# Shaping a minibinder for a MerR family regulator

The target was a MerR family transcriptional regulator from Paenibacillaceae.

Target sequence: MDAYKIDDVARETGLTKRTIRYYEEIGLMPAPERSEGGTRRYTRAHIEHLQRVISARDVLGFSLQEIQAYMVYAEELTGHREVYPRISEPEQQLSKLREMDGTLDRQLSQLDEKIGRILALKEELEQFRTRVRGGIARLEADTPQTSEPKPNTYTEGTES

Starting minibinder: SLERIIRLLLQIQDVAHDIAIEALDALEAADGGGDDDDDDDDDEDPAERAVVDWATGVMRAAQSAIERLLQ

Predicted complex (target, then binder):
Amino acid sequence: MDAYKIDDVARETGLTKRTIRYYEEIGLMPAPERSEGGTRRYTRAHIEHLQRVISARDVLGFSLQEIQAYMVYAEELTGHREVYPRISEPEQQLSKLREMDGTLDRQLSQLDEKIGRILALKEELEQFRTRVRGGIARLEADTPQTSEPKPNTYTEGTES
Amino acid sequence: SLERIIRLLLQIQDVAHDIAIEALDALEAADGGGDDDDDDDDDEDPAERAVVDWATGVMRAAQSAIERLLQ
């Protein structure tokens, strides 16, 4: 049973304590339970949520709305993973696995859409690079391109 | 187009989020206490807190506008 304080969460995620509280306020993580003294008690699930938010924002370039959708699917999977080990009947196990598969399909589809947009941008840049390289080649063919004269082109020691 | 308007609203949310984080970082840097009680920020610069609150409002307004457009 894990119980973390906000300092532990900040250390594990690299976020400041104020940012962690802010993410709770704006709904990017579920609210932690409070101790009798009012101190926030975080679980491993909270840390994992924050790590996924950081990854979605910093690595995958998700907008806030995309992050919220991604986190809804991640929470659904967490809930299924917590319930599944308590199911002993094979038909109920199969039904839960099919639910998990559906949630994974939606989450992977979100990633596929982001990947598609990244690939489109990459292709656009490659096409522009081809035009730039064409321009370089044309100018190099029309102009001496060395930044320094070649040693013997002018031979300053040309003898009379 | 509707898609272009939604894209701009999403960009507004992202910029507002970055502004809020910058203000929160500034508040954190000004915090000289070893007090890690997460409900007690009583020495906070009110100007930077106001920026956080403003940016949060912008994010929520943009979200509301997106939701109305998608029905």

All structures and binding changes described here were computed from modelled interfaces rather than measured.

## The acidic stretch and the first helix

The first mutant carried D43E in a binder loop, and its predicted affinity seemed about the same as that of the starting design. Glutamate keeps aspartate's negative charge and reaches one carbon farther, but neither residue made a lasting contact with the target.

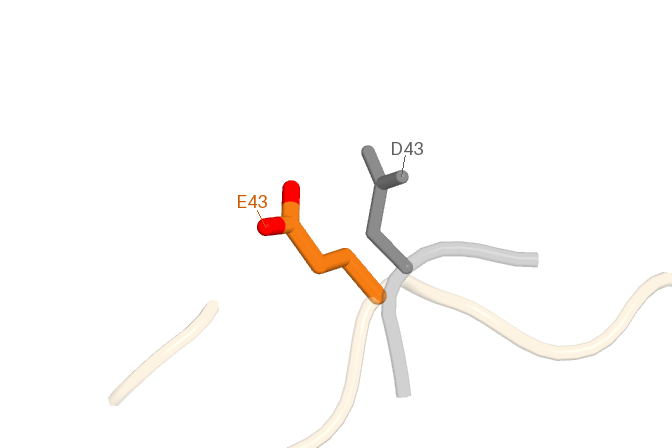
D43E, with the old side chain in gray and the new in orange; target residues, blue in other close-ups, are too distant to draw. Here and below, any dashes link polar atoms that lie close in one sampled model; a bond that most other predictions lack is treated as absent in the text.

The L24V/L27H/D31Y mutant was also built from the starting design and was predicted to be a far weaker binder. All three original residues had met the target's R18: the leucines lay against it, and the aspartate formed a salt bridge. Binder L24 had also touched target Y22. The mutant could not be placed reliably on the target, perhaps because that arginine lost both its nonpolar cover and a charged partner.

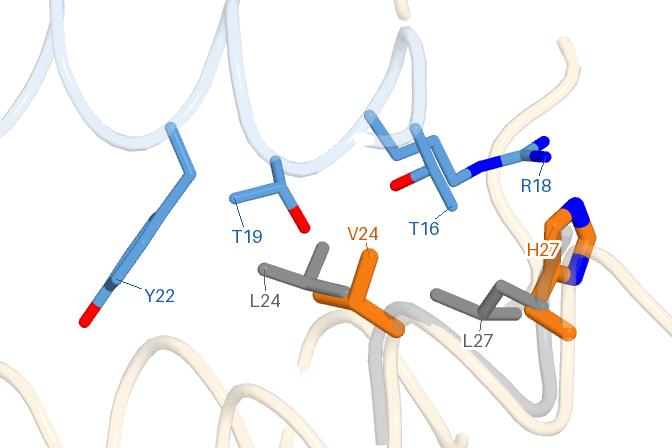
L24V/L27H overlaid on the earlier pose, with target T16, R18, T19 and Y22.

L10H/A20Q/D36S showed greatly reduced binding in the prediction. Binder L10 had rested against target Q65 and binder A20 against target Y22, while binder D36 sat near the like-charged target D7. No dependable binding position emerged. Putting polar groups at two packing positions may have been costly, though the three effects cannot be separated.

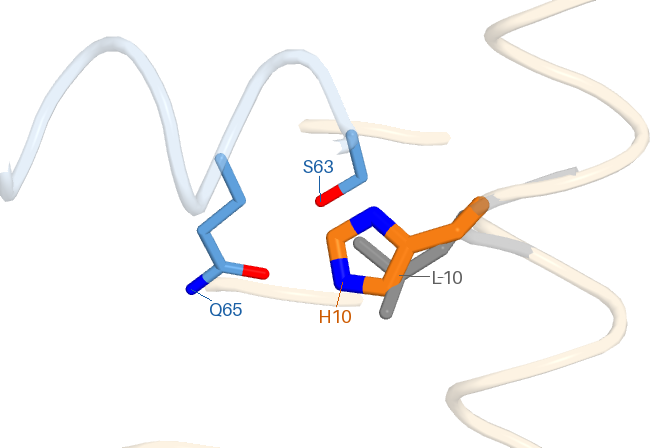
L10H overlaid on the earlier pose, with target S63 and Q65.

For L24W/E44D/T56M, the computed verdict was much weaker binding than the starting design. Originally, binder L24 lay against target R18 and Y22, binder E44 paired with that arginine, and T56 on the binder's third helix hydrogen bonded to that tyrosine. A bulky ring, a shorter acid and a missing hydroxyl could each disturb this arrangement, but the mutant's placement was too uncertain to tell.

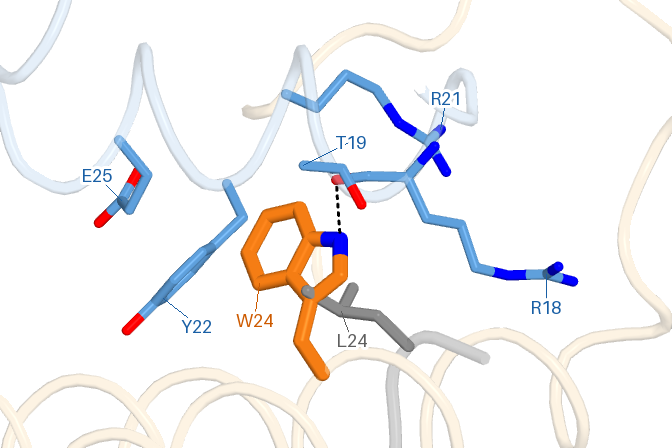
L24W beside target R18, T19, R21, Y22 and E25.

With D41A in the binder's acidic second helix, predicted binding appeared unaffected. Neither aspartate nor alanine held a steady contact with the target, so this charge seemed dispensable.

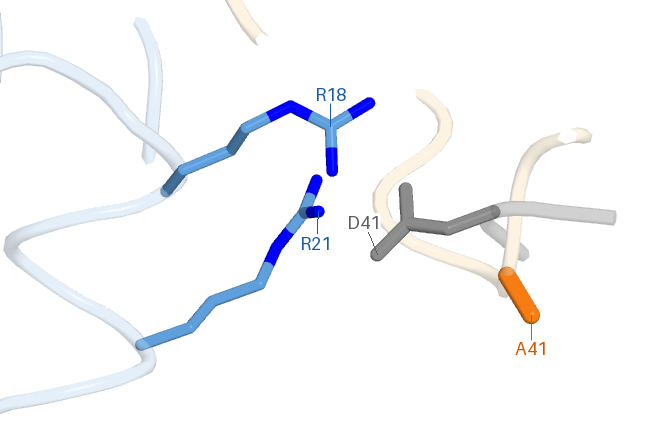
D41A with target R18 and R21.

The modelled affinity of E28L/D38E/D41Y seemed far lower than that of the starting design. Binder E28 had touched target T16 and held target R18 through packing, a salt bridge and a hydrogen bond to its backbone. The backbone of binder D38 had bonded to target R21, while binder D41 had no regular partner. Leucine cannot make glutamate's polar bonds, a plausible cause, although there was no trustworthy mutant complex to inspect.

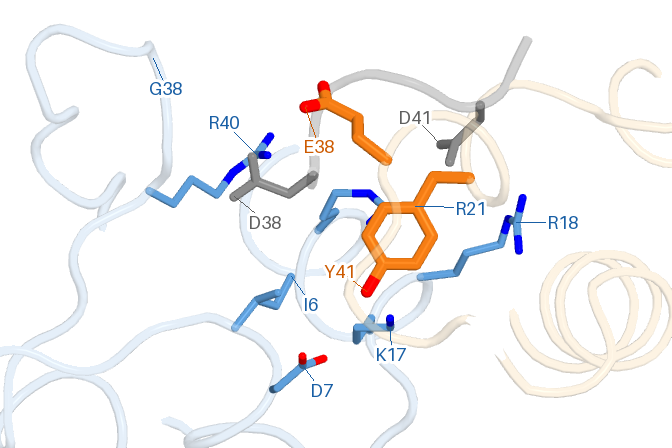
D38E/D41Y overlaid on the earlier pose, near target residues including K17, R18, R21 and R40.

The L10F/I21V/I66L mutant, again made from the starting design, was predicted to be neither stronger nor weaker. Binder F10 took over leucine's contact with target Q65, and the smaller binder V21 still reached target T19. Binder position 66 gave up only a faint touch on target Q65. Binder E28 lost its hydrogen bond to the backbone of target R18, but these nonpolar swaps largely preserved the packing.

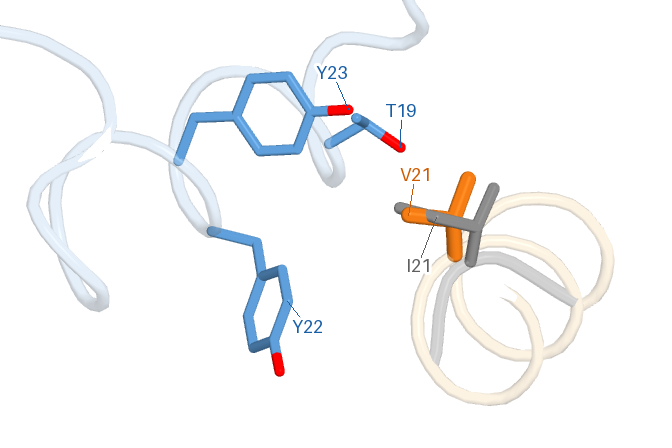
I21V with target T19, Y22 and Y23.

D36Y showed essentially unchanged binding in the model. It removed a negative charge from a binder loop near target D7, leaving a tyrosine that only grazed target D7 and K17. Separating like charges can help, but any repulsion here was probably mild. The starting design remained the best design so far.

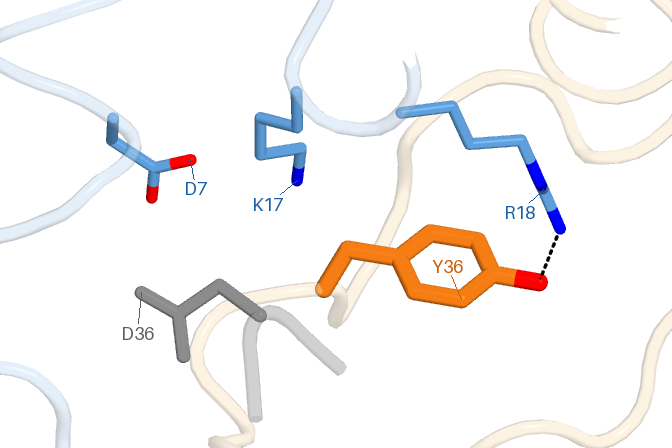
D36Y with target D7, K17 and R18.

## The third helix and the charged contacts

For V52T, on the binder's third helix, the prediction was improved binding. Valine had leaned on target Y22; threonine, similar in shape but bearing a hydroxyl, kept that contact and also reached target E25. A partly polar side chain may better suit a spot between an aromatic ring and an acid.

Contacts shifted elsewhere too. Binder Q13 gained a hydrogen bond to target Q65, and binder H17 traded its bond to target Y23 and its contact with target R57 for packing and hydrogen bonding with target Y22. Binder E28 lost its bond to the backbone of target R18. The gain may therefore reflect a wider resettling. V52T was carried forward as the best design so far.

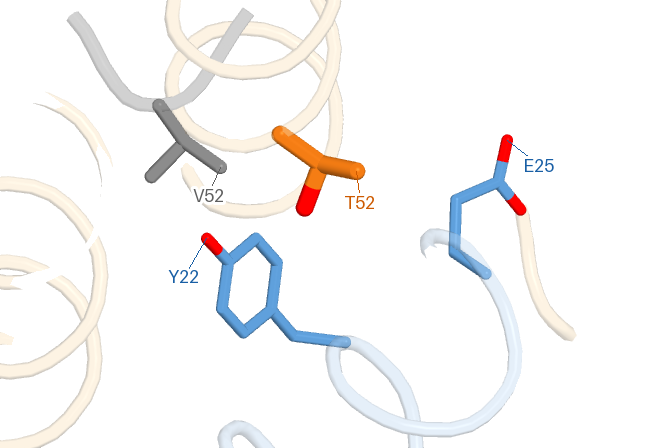
V52T with target Y22 and E25.

With D41A/D43E/E44P added to the V52T design, computed binding appeared unaffected. Binder E44 had by now formed a salt bridge with target R21, which proline merely brushed. Binder position 41 lost a glancing contact with target R40, and position 43 stayed unengaged. That salt bridge seemed expendable in this combination, and the changes were not kept.

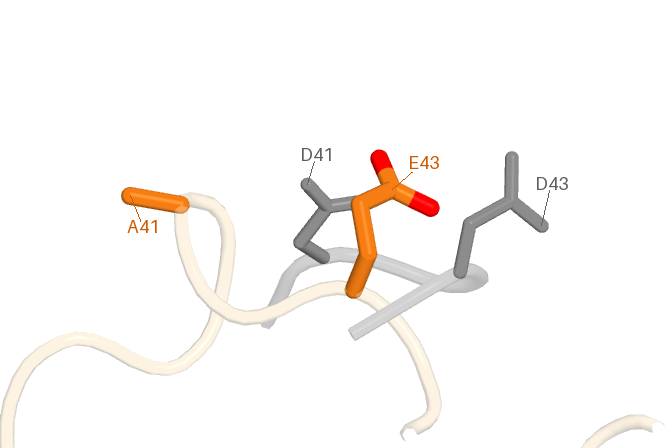
D41A/D43E, with the old binder overlaid on the new pose and no target residue near enough to draw.

The predicted affinity of D18E, in the binder's first helix, seemed level with that of the best design so far. Both acids formed a salt bridge with target R57. Binder I21 gained contact with that arginine as binder D14 lost its salt bridge to it, and the backbone of binder L10 bonded to target Q65. These exchanges may have roughly cancelled.

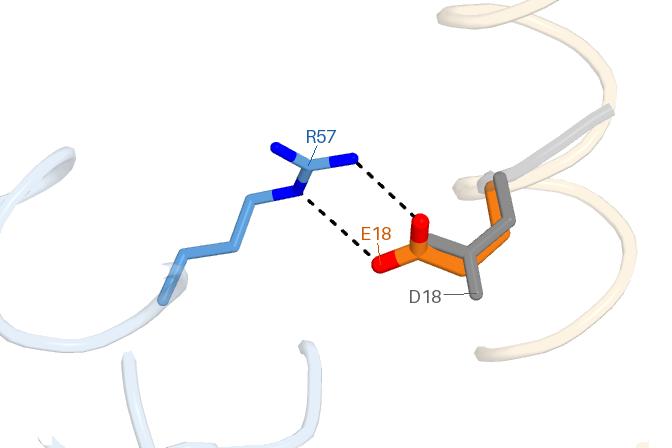
D18E with target R57.

D18E/E22R/D43E was built from the V52T design and was expected to bind about equally well. Binder E18 again paired with target R57, and binder D14 again lost its bridge. The charge reversal at binder position 22 found no steady partner, while binder E43 only skimmed target R21.

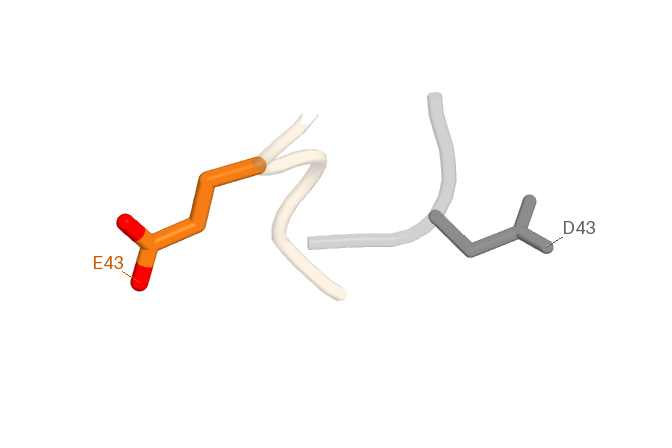
D43E, with the old binder overlaid on the new pose and no target residue within drawing range.

E28R/D35N/D39S showed sharply reduced predicted binding relative to the V52T design. Binder D35 had scarcely touched target K17 and binder D39 had no stable contact, whereas binder E28 lay against target T16 and paired with target R18. The model found no convincing fit for the mutant. Repulsion between the new arginine and target R18 is a reasonable guess, and both mutants that removed this glutamate fared badly, though each carried other changes.

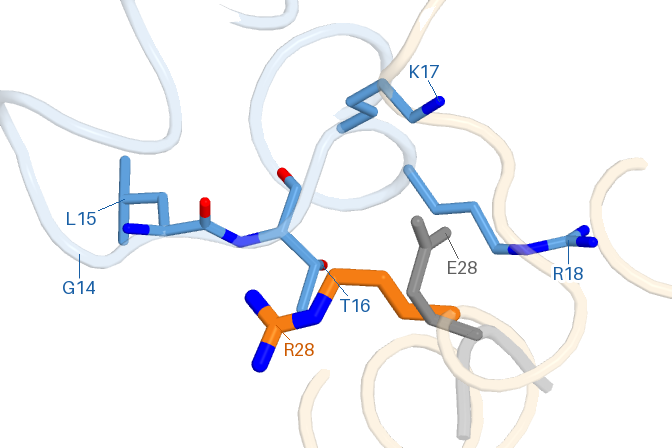
E28R overlaid on the earlier pose, with target G14, L15, T16, K17 and R18.

## Around the target's Y22 and R18

For H17F/D18E/E44P, the computed result was stronger binding than the V52T design. Binder H17 had touched target Y22 and L64 and hydrogen bonded to the tyrosine. Phenylalanine gave up that bond but nestled among target Y22, Y23, I26, L28, R57, L64 and I67, a mostly hydrophobic pocket that should suit a nonpolar ring. Binder E18 kept the salt bridge to target R57, while binder P44 gave up the one to target R21.

The shifts at binder L10, D14 and I21 seen with D18E alone recurred, and binder A55 gained contact with target Y22. D18E had been neutral alone and E44P had appeared in a neutral combination, but H17F was never tried by itself, so the gain belongs to the set. All three joined V52T in the best design so far.

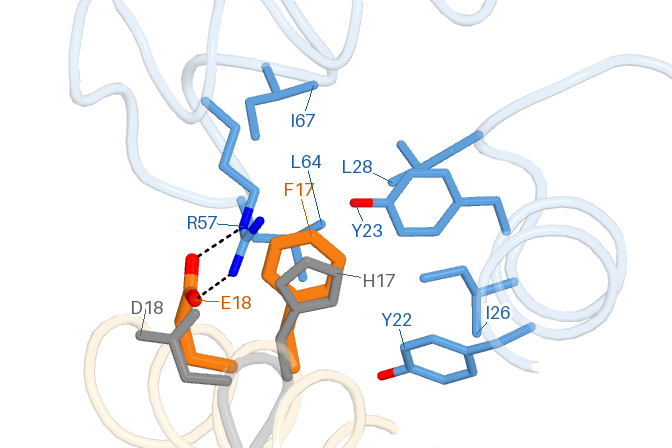
H17F/D18E with target Y22, Y23, I26, L28, R57, L64 and I67.

In the presence of I21Y/D25S/D45L, modelled binding appeared greatly diminished from this new baseline. Binder I21 had been tucked against target Y22, Y23 and R57, binder D25 had hydrogen bonded to target T16 and T19, and binder D45 had paired with target R18. The mutant had no reliable placement. Crowding by the tyrosine, loss of the acids, or both could be responsible.

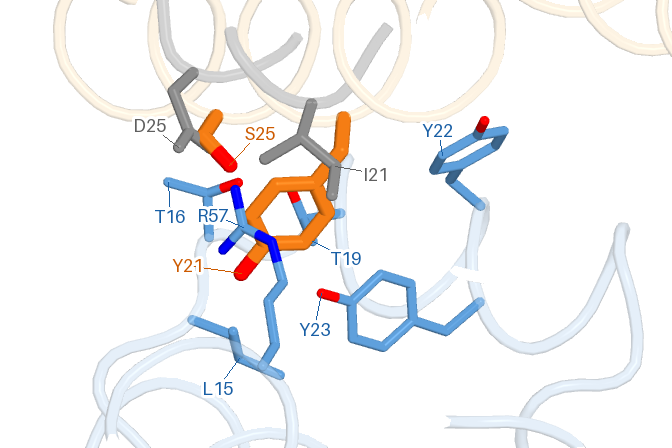
I21Y/D25S overlaid on the earlier pose, with target L15, T16, T19, Y22, Y23 and R57.

The expected affinity of D25L/L27W/D42Q seemed far below that of the best design so far. Leucine could not replace the hydrogen bonds from binder D25 to the two target threonines. Tryptophan added bulk where binder L27 had met target R18 through packing and a backbone bond, while binder D42 had only grazed target R40. The mutant's position was unresolved, so disruption around the threonines and R18 remains an inference.

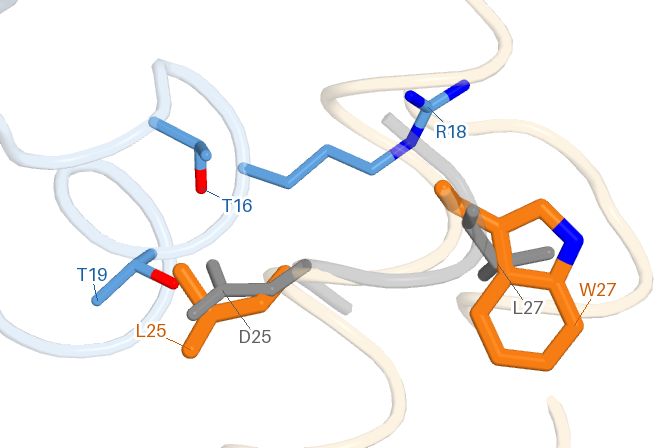
D25L/L27W overlaid on the earlier pose, with target T16, R18 and T19.

A20V was made from the same design and was predicted to be a much weaker binder. Valine still touched target Y22, as alanine had, but binder F17 lost contact with target I67. The backbone bonds from binder L10 to target Q65 and from binder L27 to target R18 also disappeared. New contacts, including a salt bridge from binder D42 to target R34, did not compensate. The branched side chain probably needed more room than the tyrosine allowed, nudging the first helix out of place.

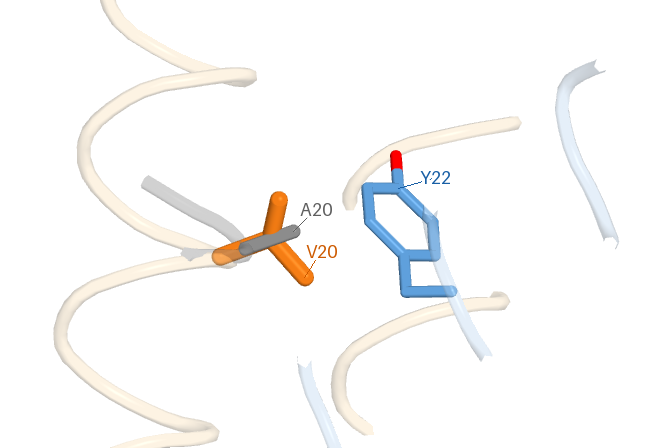
A20V with target Y22.

## The second and third helices

D38S showed about the same predicted binding as the best design so far. By this stage, D38 on the binder's second helix had no persistent target contact, and serine added none.

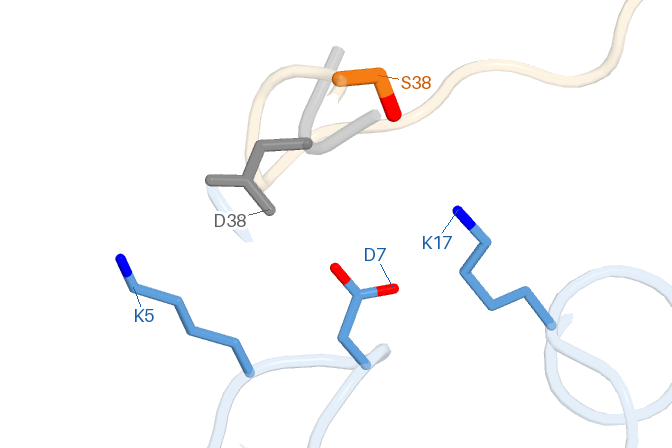
D38S with target K5, D7 and K17.

For T56I, on the binder's third helix, the model's verdict was unchanged binding. Isoleucine settled against target I26, which threonine had hardly reached, and binder D40 gained contact with target K5. The contacts do not explain why this extra packing brought no benefit, and the change was not kept.

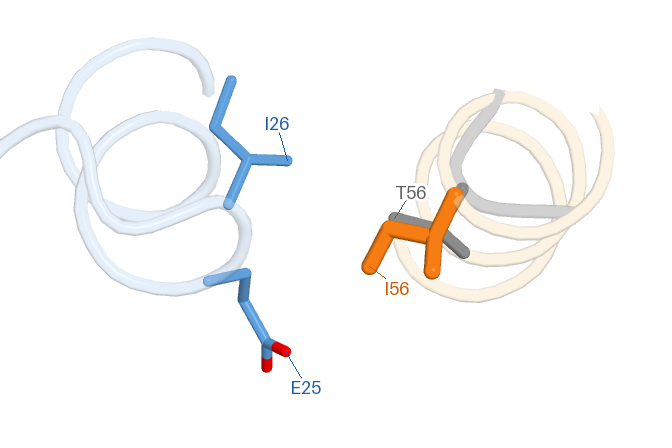
T56I with target E25 and I26.

## The whole interface

The best design overall carried H17F/D18E/E44P/V52T. It was predicted to bind far better than the starting design, with a confidently modelled interface.

Final sequence: SLERIIRLLLQIQDVAFEIAIEALDALEAADGGGDDDDDDDDDPDPAERAVTDWATGVMRAAQSAIERLLQ

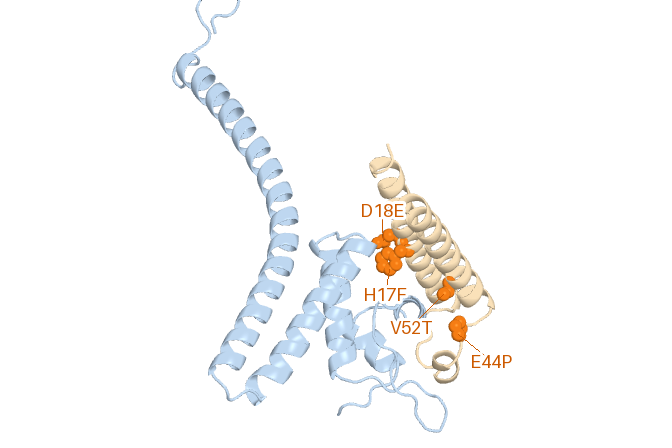
The final complex, with the target in pale blue, the binder in pale orange and the side chains of H17F/D18E/E44P/V52T as orange spheres.

The predictions favor a binder whose first helix carries most of the interface. At its center, they favor a nonpolar face around target Y22: phenylalanine at binder position 17 for the adjoining pocket, a small alanine at 20, and medium aliphatic side chains at 21 and 24. Toward one end, binder L10, Q13 and D14 meet target S63, L64 and Q65, and either acid at binder position 18 can pair with target R57.

Toward the other end, the favored design is acidic. Binder D25 bonds to target T16 and T19, while binder E28, D31, D45 and E48 surround target R18, with binder L27 alongside. On the third helix, the predictions prefer threonine to valine at position 52 beside target E25, with binder A55 and M59 resting on target Y22 and L64, respectively. Binder positions 36, 38, 41 and 43 each tolerated a single change.

The clearest thing to avoid is extra bulk at binder position 20. Evidence from combined changes also argues against large aromatic rings at binder positions 21, 24 and 27, and against removing the acids at 25 and 28.